The binder covers a largely helical face of the antibiotic biosynthesis monooxygenase from Pseudoxanthomonas. Exposed leucines, an isoleucine, a methionine and a tyrosine give this surface greasy patches, with acidic and basic side chains between and around them. The binder is a helical miniprotein of 76 residues.

Target sequence: MNSSYGYGLATKARALPGKHELLVEALEEVTRLVFNVPGCLSYVVSTVPAEPDAVFITEFWDHPDSQRSAFAMAGIYEVALRFHALSTDIEQHELRPLAS

Starting binder: MLEELKKILEKIKGMDKDEAFEARKKAVDILKNFIEENYGKNKEEKAKMGEVLIEIKEVYKERFGISPSEEALRRQ

This is the structural model for those sequences.
Amino acid sequence: MNSSYGYGLATKARALPGKHELLVEALEEVTRLVFNVPGCLSYVVSTVPAEPDAVFITEFWDHPDSQRSAFAMAGIYEVALRFHALSTDIEQHELRPLAS
Amino acid sequence: MLEELKKILEKIKGMDKDEAFEARKKAVDILKNFIEENYGKNKEEKAKMGEVLIEIKEVYKERFGISPSEEALRRQ
């Protein structure tokens, strides 16, 4: 009852050689598309200073079903597919926000 | 299949909006099936296919003023 985030997901990935700019563009597009999706609480894409080709995505949703539904939408799915095509070494971790 | 995606890219340049929307859905399906079939393998080919899909998106957006992803969300 003291958390506004029901479901978190942290994703780290690396751009394939020469694809960093294209990967970032795909992630910026996903960010714009999910901004107004019901249940999306935050969606933040970051670079990793120590790893130039890495990207780190932190997302929080009110429920895992909301995230699943959003990424099943044809428009969002297509961009996520392009992210997948341009990247490697994808690691994902489910997050559970701690109470404050 | 990369060659099939390249054929779609060339055809979409002459299609009307509804034809182009459907053709790019085929391109999305081709890449989806390739990734599923080749999990963790064929990274170079996967990336080339992703780039063709980006070119398809850019041609669509240039011709119709909206990205196919945005168009798909509007139609839902």

The structures and effects on binding described here are a computer model's plausible estimates, and none has been measured.

At the outset, the binder's helix 2 lies along target Tyr77, Glu78 and Leu81. Helix 3 runs from target Arg82 and Ala85 toward Lys19 and Leu22, and helix 4 covers target Leu33 and the stretch from Met73 to Ile76. Each step mutates the current lead, the best design so far, which is initially the starting binder. Mutations always refer to the binder.

With Lys32Tyr/Ile35His, predicted binding comes out far weaker than for the current lead. Both original helix 2 residues rest against target Leu81, with Lys32 also reaching Tyr77 and Ile35 reaching His84 and Ala85. The variant has no reliable placement on the target. Two rigid rings may fit poorly where aliphatic chains lay, though either could be responsible.

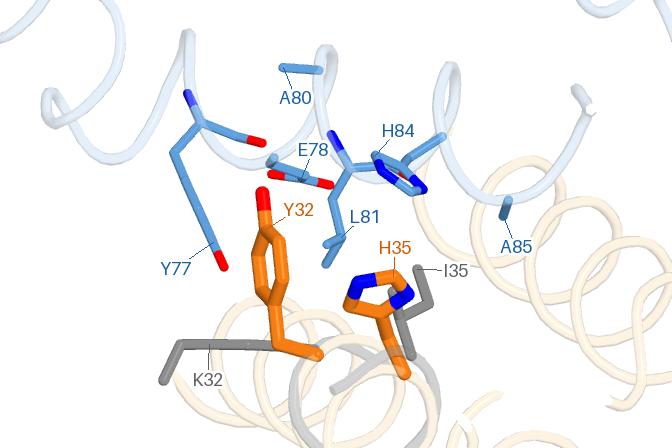
Lys32Tyr/Ile35His laid onto the earlier pose near target Tyr77, Leu81, His84 and Ala85, with old side chains gray, new ones orange and target residues blue. The close-ups each come from a single predicted structure, whose polar contacts are dashed; the description keeps to bonds found in a majority of the models.

Should Ala47Gln/Pro68Arg be adopted, the target is expected to be held far more weakly. Ala47 in helix 3 only grazes target Leu16, Lys19, Ala85 and Leu86, while Pro68 in helix 4 brushes Glu78. The model cannot settle on a complex for the variant, so crowding by the longer side chains remains a guess.

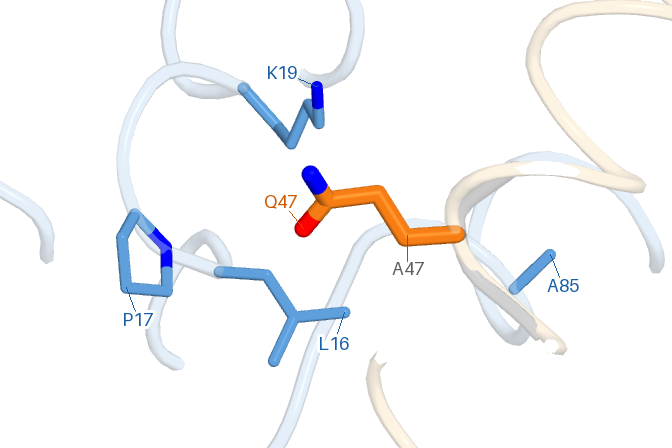
Ala47Gln laid onto the earlier pose near target Leu16, Lys19 and Ala85.

What Leu73Tyr produces is weaker predicted binding. In helix 4, the leucine nestles among target Leu33, Met73, Gly75 and Ile76, and tyrosine keeps all but Gly75. Binder Ser67 gains a hydrogen bond to target Glu29, but binder Ile35 leaves Leu81 and Ala85, and binder Glu51 leaves Leu22. These distant losses suggest that the bulky ring shifts the whole binder.

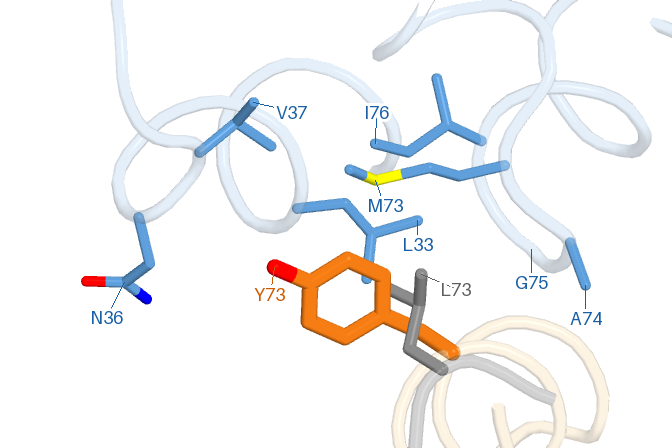
Leu73Tyr beside target Leu33, Met73, Gly75 and Ile76.

With Ile54Ala/Leu73Val, modelled binding comes out much weaker, and the binder's position becomes uncertain. Ile54 in helix 3 normally covers target Leu22, while Leu73 occupies the patch around target Ile76. Both mutations shorten hydrophobic side chains, plausibly leaving gaps at separate sites.

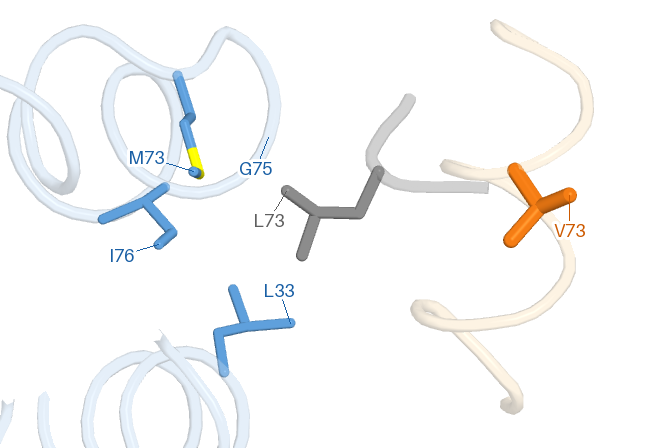
Leu73Val laid onto the earlier pose near target Leu33, Met73 and Ile76.

Should Arg24Val/Ser69Asn be adopted, the predicted hold on the target is far weaker. Arg24 in helix 2 forms a salt bridge with target Glu78, which valine cannot make. Ser69 in helix 4 sits against target Gly75 and hydrogen bonds to its backbone, a close approach that may not admit asparagine. No dependable pose emerges to distinguish these explanations.

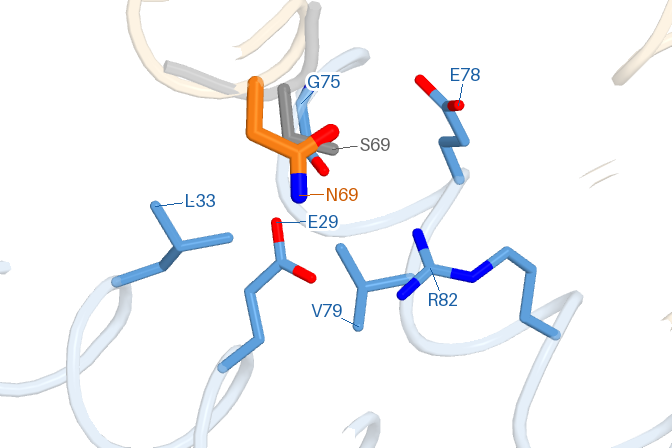
Ser69Asn laid onto the earlier pose near target Glu29, Gly75 and Glu78.

What Glu70Thr/Ala72Phe produces is much weaker computed binding, again without a trustworthy pose. In helix 4, Glu70 merely skims target Leu33, and Ala72 meets target Ala74. An alanine facing an alanine probably leaves little room for a phenyl ring, although losing the acid may also matter.

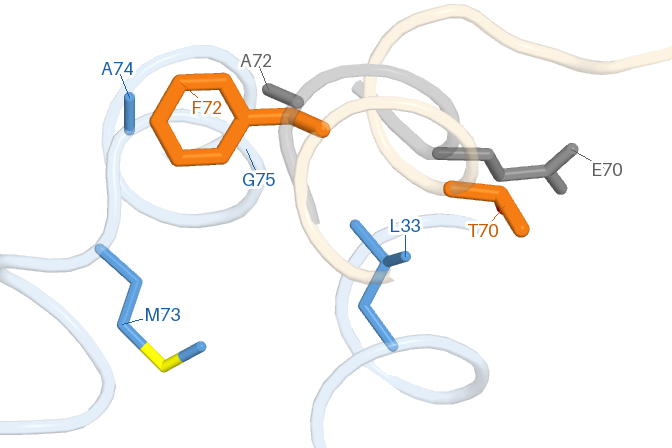
Glu70Thr/Ala72Phe near target Leu33, Met73 and Ala74.

With Arg24Trp/Leu73Met, predicted binding comes out stronger, and this variant becomes the current lead. Trp24 gives up the salt bridge and lays its broad ring against target Ala74 and Glu78. The new methionine keeps contact with target Met73 and Ile76 but releases Leu33 and Gly75.

Elsewhere in the binder, Lys57 gains a salt bridge to target Glu29 and joins Leu53 against Glu78, while Leu31 and Ile35 leave target Ala85 and Lys46 loses its bond to the His84 backbone. The interface appears to resettle around Glu78, but neither mutation can be credited separately.

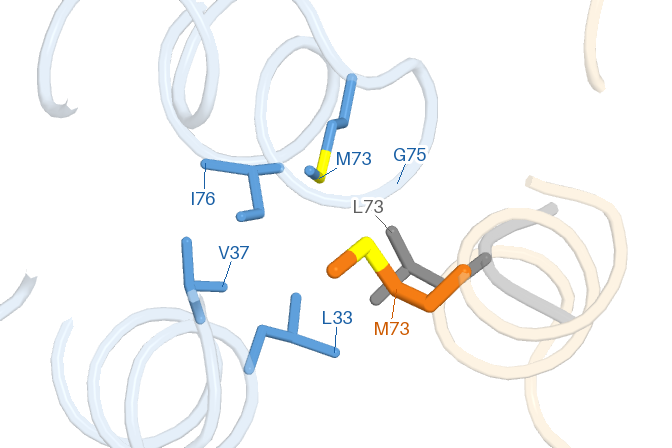
Leu73Met near target Leu33, Met73 and Ile76.

Should Lys43Arg/Leu53Met be adopted, the target is expected to be held much more weakly. In helix 3, Lys43 donates a hydrogen bond to the backbone of target Ser87, whereas arginine only grazes Leu16, His84 and Ala85. Position 53 trades target Glu78 and Arg82 for Leu81, and binder Ser69 loses a hydrogen bond to target Glu29. Preserving charge and hydrophobicity seems insufficient when shape changes.

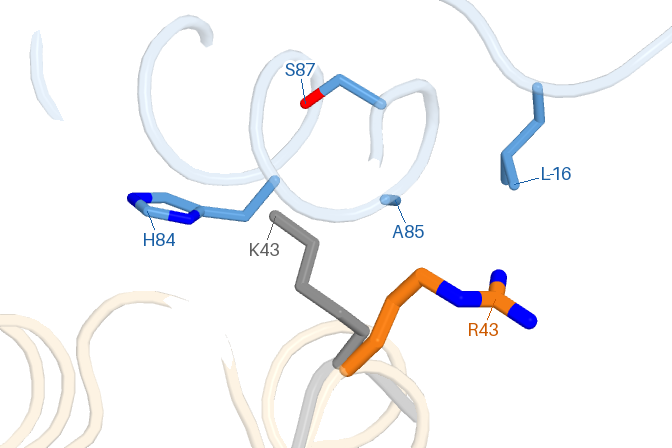
Lys43Arg near target Leu16, His84 and Ser87, with the old binder laid onto the new pose.

What Lys17Phe/Ser69Thr produces is weaker predicted binding. Position 17 in helix 2 has no lasting contact with the target in either form. Ser69 in the current lead hydrogen bonds to target Glu29, Glu78 and the Gly75 backbone; threonine retains only the packing against Leu33 and Gly75. Its extra methyl may misdirect the hydroxyl, a loss apparently not repaid by the contacts regained at target His84 and Ala85.

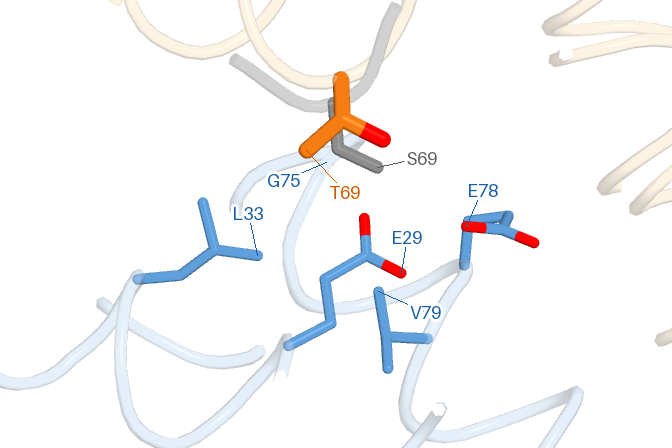
Ser69Thr among target Glu29, Leu33, Gly75 and Glu78.

With Leu53Gln/Gln76Ile, modelled binding comes out weaker than for the current lead. Both positions keep their partners: target Glu78 and Arg82 for residue 53, and target Met73 for residue 76 at the binder's tail. Binder Ser69, however, loses its bonds to target Glu29 and Glu78, despite small gains elsewhere. Leucine may suit the hydrocarbon stems of Glu78 and Arg82 better than a polar amide does.

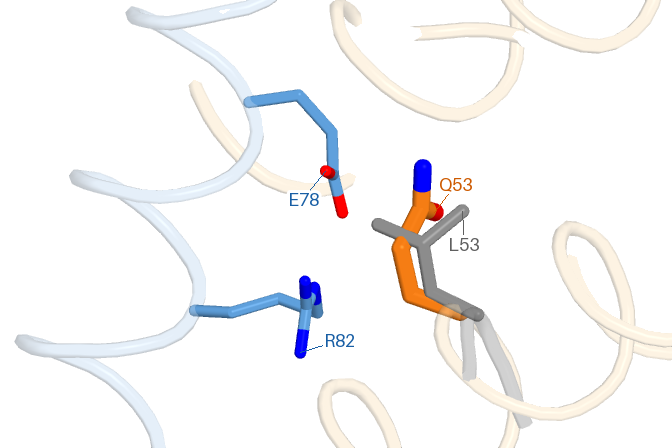
Leu53Gln against target Glu78 and Arg82.

Should Glu51Gln be adopted, the predicted hold on the target is far weaker. This helix 3 residue still touches target Leu22, but its salt bridge with Lys19 becomes a neutral hydrogen bond. Because the mutation stands alone and nearly preserves shape, it points strongly to the negative charge as the important feature.

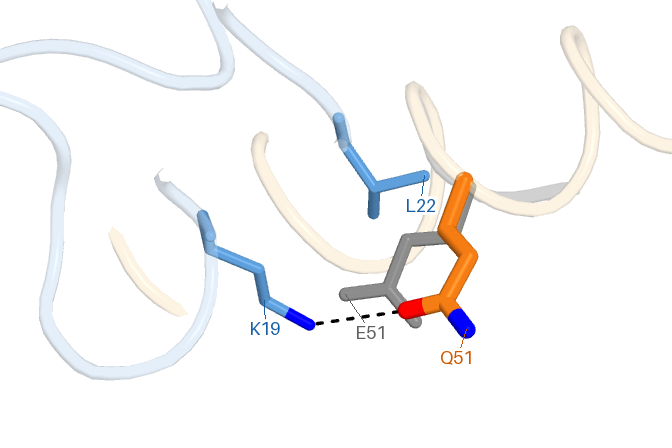
Glu51Gln beside target Lys19 and Leu22.

What Lys43Tyr/Met73Val produces is far weaker computed binding, with no well-defined complex. Tyrosine removes the amine that binds the backbone of target Ser87, and valine may be too short to reach target Met73 and Ile76 as methionine does. Either loss could explain the result.

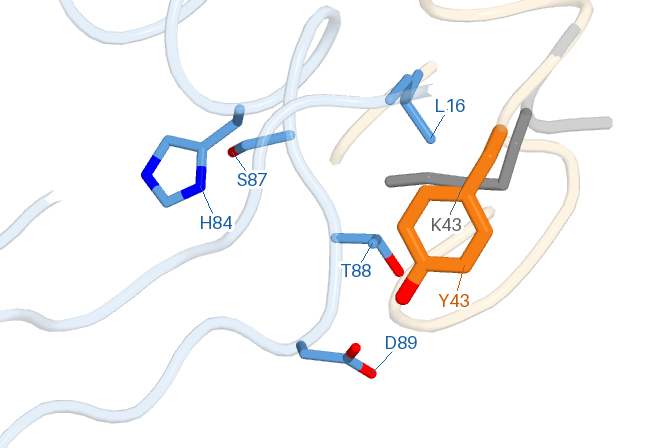
Lys43Tyr near target Leu16, His84 and Ser87.

With Lys46Gln/Glu70Asp, predicted binding comes out stronger, and both mutations pass into the current lead. Gln46 in helix 3 rests on target Ala85 as the lysine did. Asp70 forms a salt bridge with target Arg32, where the longer glutamate only skimmed Leu33. Binder Lys43 adds a hydrogen bond to the target His84 backbone, while binder Ser69 loses the one to Glu29. The new charge pair is a plausible cause, though it is not tested alone.

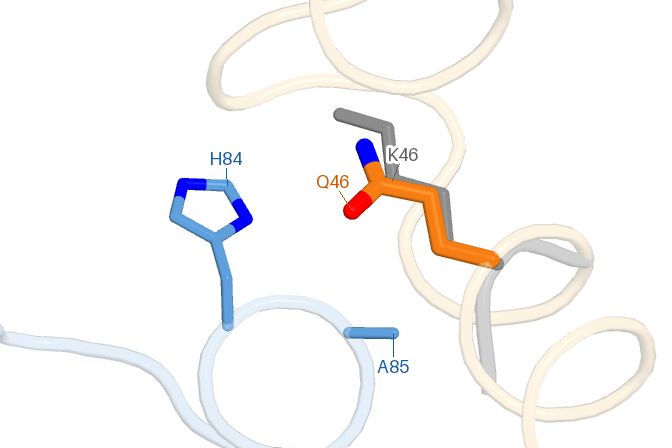
Lys46Gln beside target His84 and Ala85.

Should Gly50Ala be adopted, the target is expected to be held more tightly, so this variant takes over as the current lead. Glycine in helix 3 scarcely reaches target Arg82, whereas the added methyl meets both Arg82 and Leu86. It probably fills a small gap, and alanine also tends to stabilize helices.

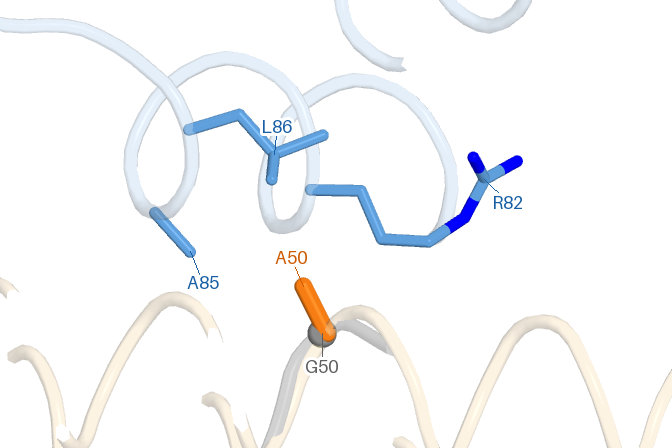
Gly50Ala against target Arg82, Ala85 and Leu86.

What Gln46Trp/Glu51Tyr produces is much weaker predicted binding. Trp46 finds no partner beyond target Ala85. Tyr51 forfeits the salt bridge to target Lys19 and hardly meets Leu22. The result agrees with Glu51Gln, although the tryptophan may add a cost of its own.

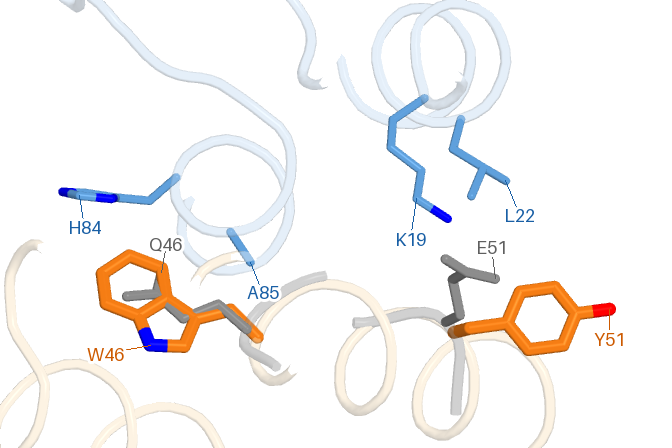
Gln46Trp/Glu51Tyr near target Lys19, Leu22 and Ala85.

With Tyr39Phe, modelled binding comes out about equal to that of the current lead, which is retained. Neither side chain at this loop position touches the target consistently, so the hydroxyl appears to contribute little.

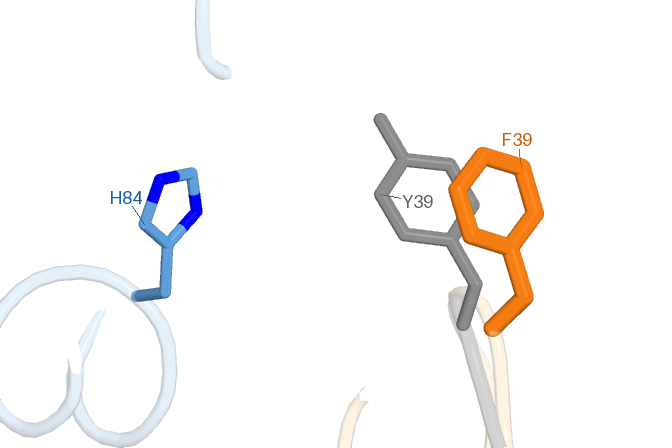
Tyr39Phe with target His84.

Should Lys43Ala/Leu53Trp be adopted, the predicted hold on the target is much weaker. Ala43 cannot bond to the backbone of target His84 and Ser87, and only brushes Leu16. Trp53 stays against target Glu78 and Arg82 and adds a hydrogen bond to Glu78. Binder Ile35 and Tyr39 find new contacts, but binder Trp24, Ile35 and Ala50 lose target Ala74, Leu81 and Arg82, respectively. The missing amine, the larger ring or both may unseat the binder.

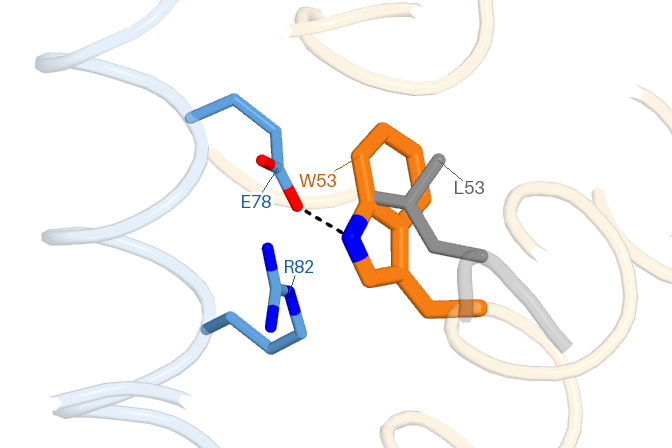
Leu53Trp against target Glu78 and Arg82.

What Trp24Asp/Lys43Met produces is far weaker computed binding, and the binder cannot be placed with any certainty. Aspartate removes the ring covering target Ala74 and Glu78 and would bring a like charge near that glutamate. Methionine resembles lysine in shape but cannot donate its hydrogen bonds to the target backbone. The two effects cannot be separated.

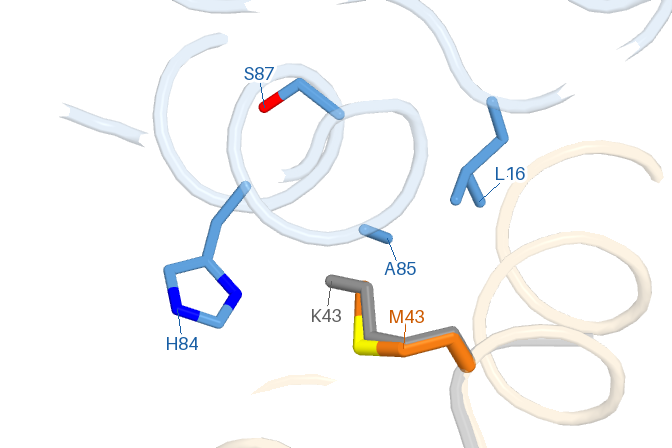
Lys43Met laid onto the earlier pose near target Leu16, His84 and Ser87.

The best design overall carries Arg24Trp/Lys46Gln/Gly50Ala/Glu70Asp/Leu73Met. It is predicted to bind far more strongly than the starting binder, with a confidently modelled interface.

Final binder: MLEELKKILEKIKGMDKDEAFEAWKKAVDILKNFIEENYGKNKEEQAKMAEVLIEIKEVYKERFGISPSDEAMRRQ

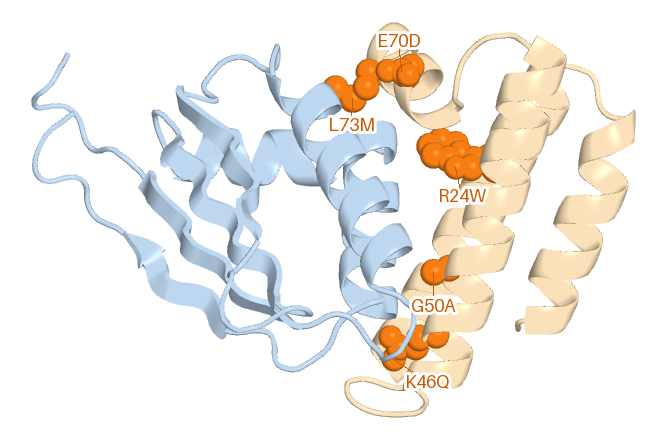
The whole final complex, with the target pale blue, the binder pale orange and the side chains that differ from the start as orange spheres.

On this target, the predictions favor close nonpolar packing bordered by well-placed charges. The clearest preferences, each seen in a single mutation, are for binder Glu51 opposite target Lys19 and for a small methyl at binder position 50 against Arg82 and Leu86. Paired mutations lend more tentative support to tryptophan at binder position 24 over Ala74 and Glu78, a flexible methionine at 73 beside Ile76, and aspartate at 70 facing Arg32.

The predictions also favor keeping binder Lys43 as a donor to the backbone of target His84 and Ser87, Ser69 as a compact hydroxyl beside Gly75 and Glu78, and Leu53 against Glu78 and Arg82, though these positions change only alongside others. Binder Val28, Leu31, Lys32 and Ile35 supply aliphatic cover for target Tyr77 and Leu81, and binder Lys57 pairs with Glu29 and Glu78. The changes to avoid are neutralizing position 51 and placing tyrosine at 73 and, less certainly, removing the amine at 43, shortening the hydrophobic side chains at 54 and 73, or putting bulky rings at 53 and 72.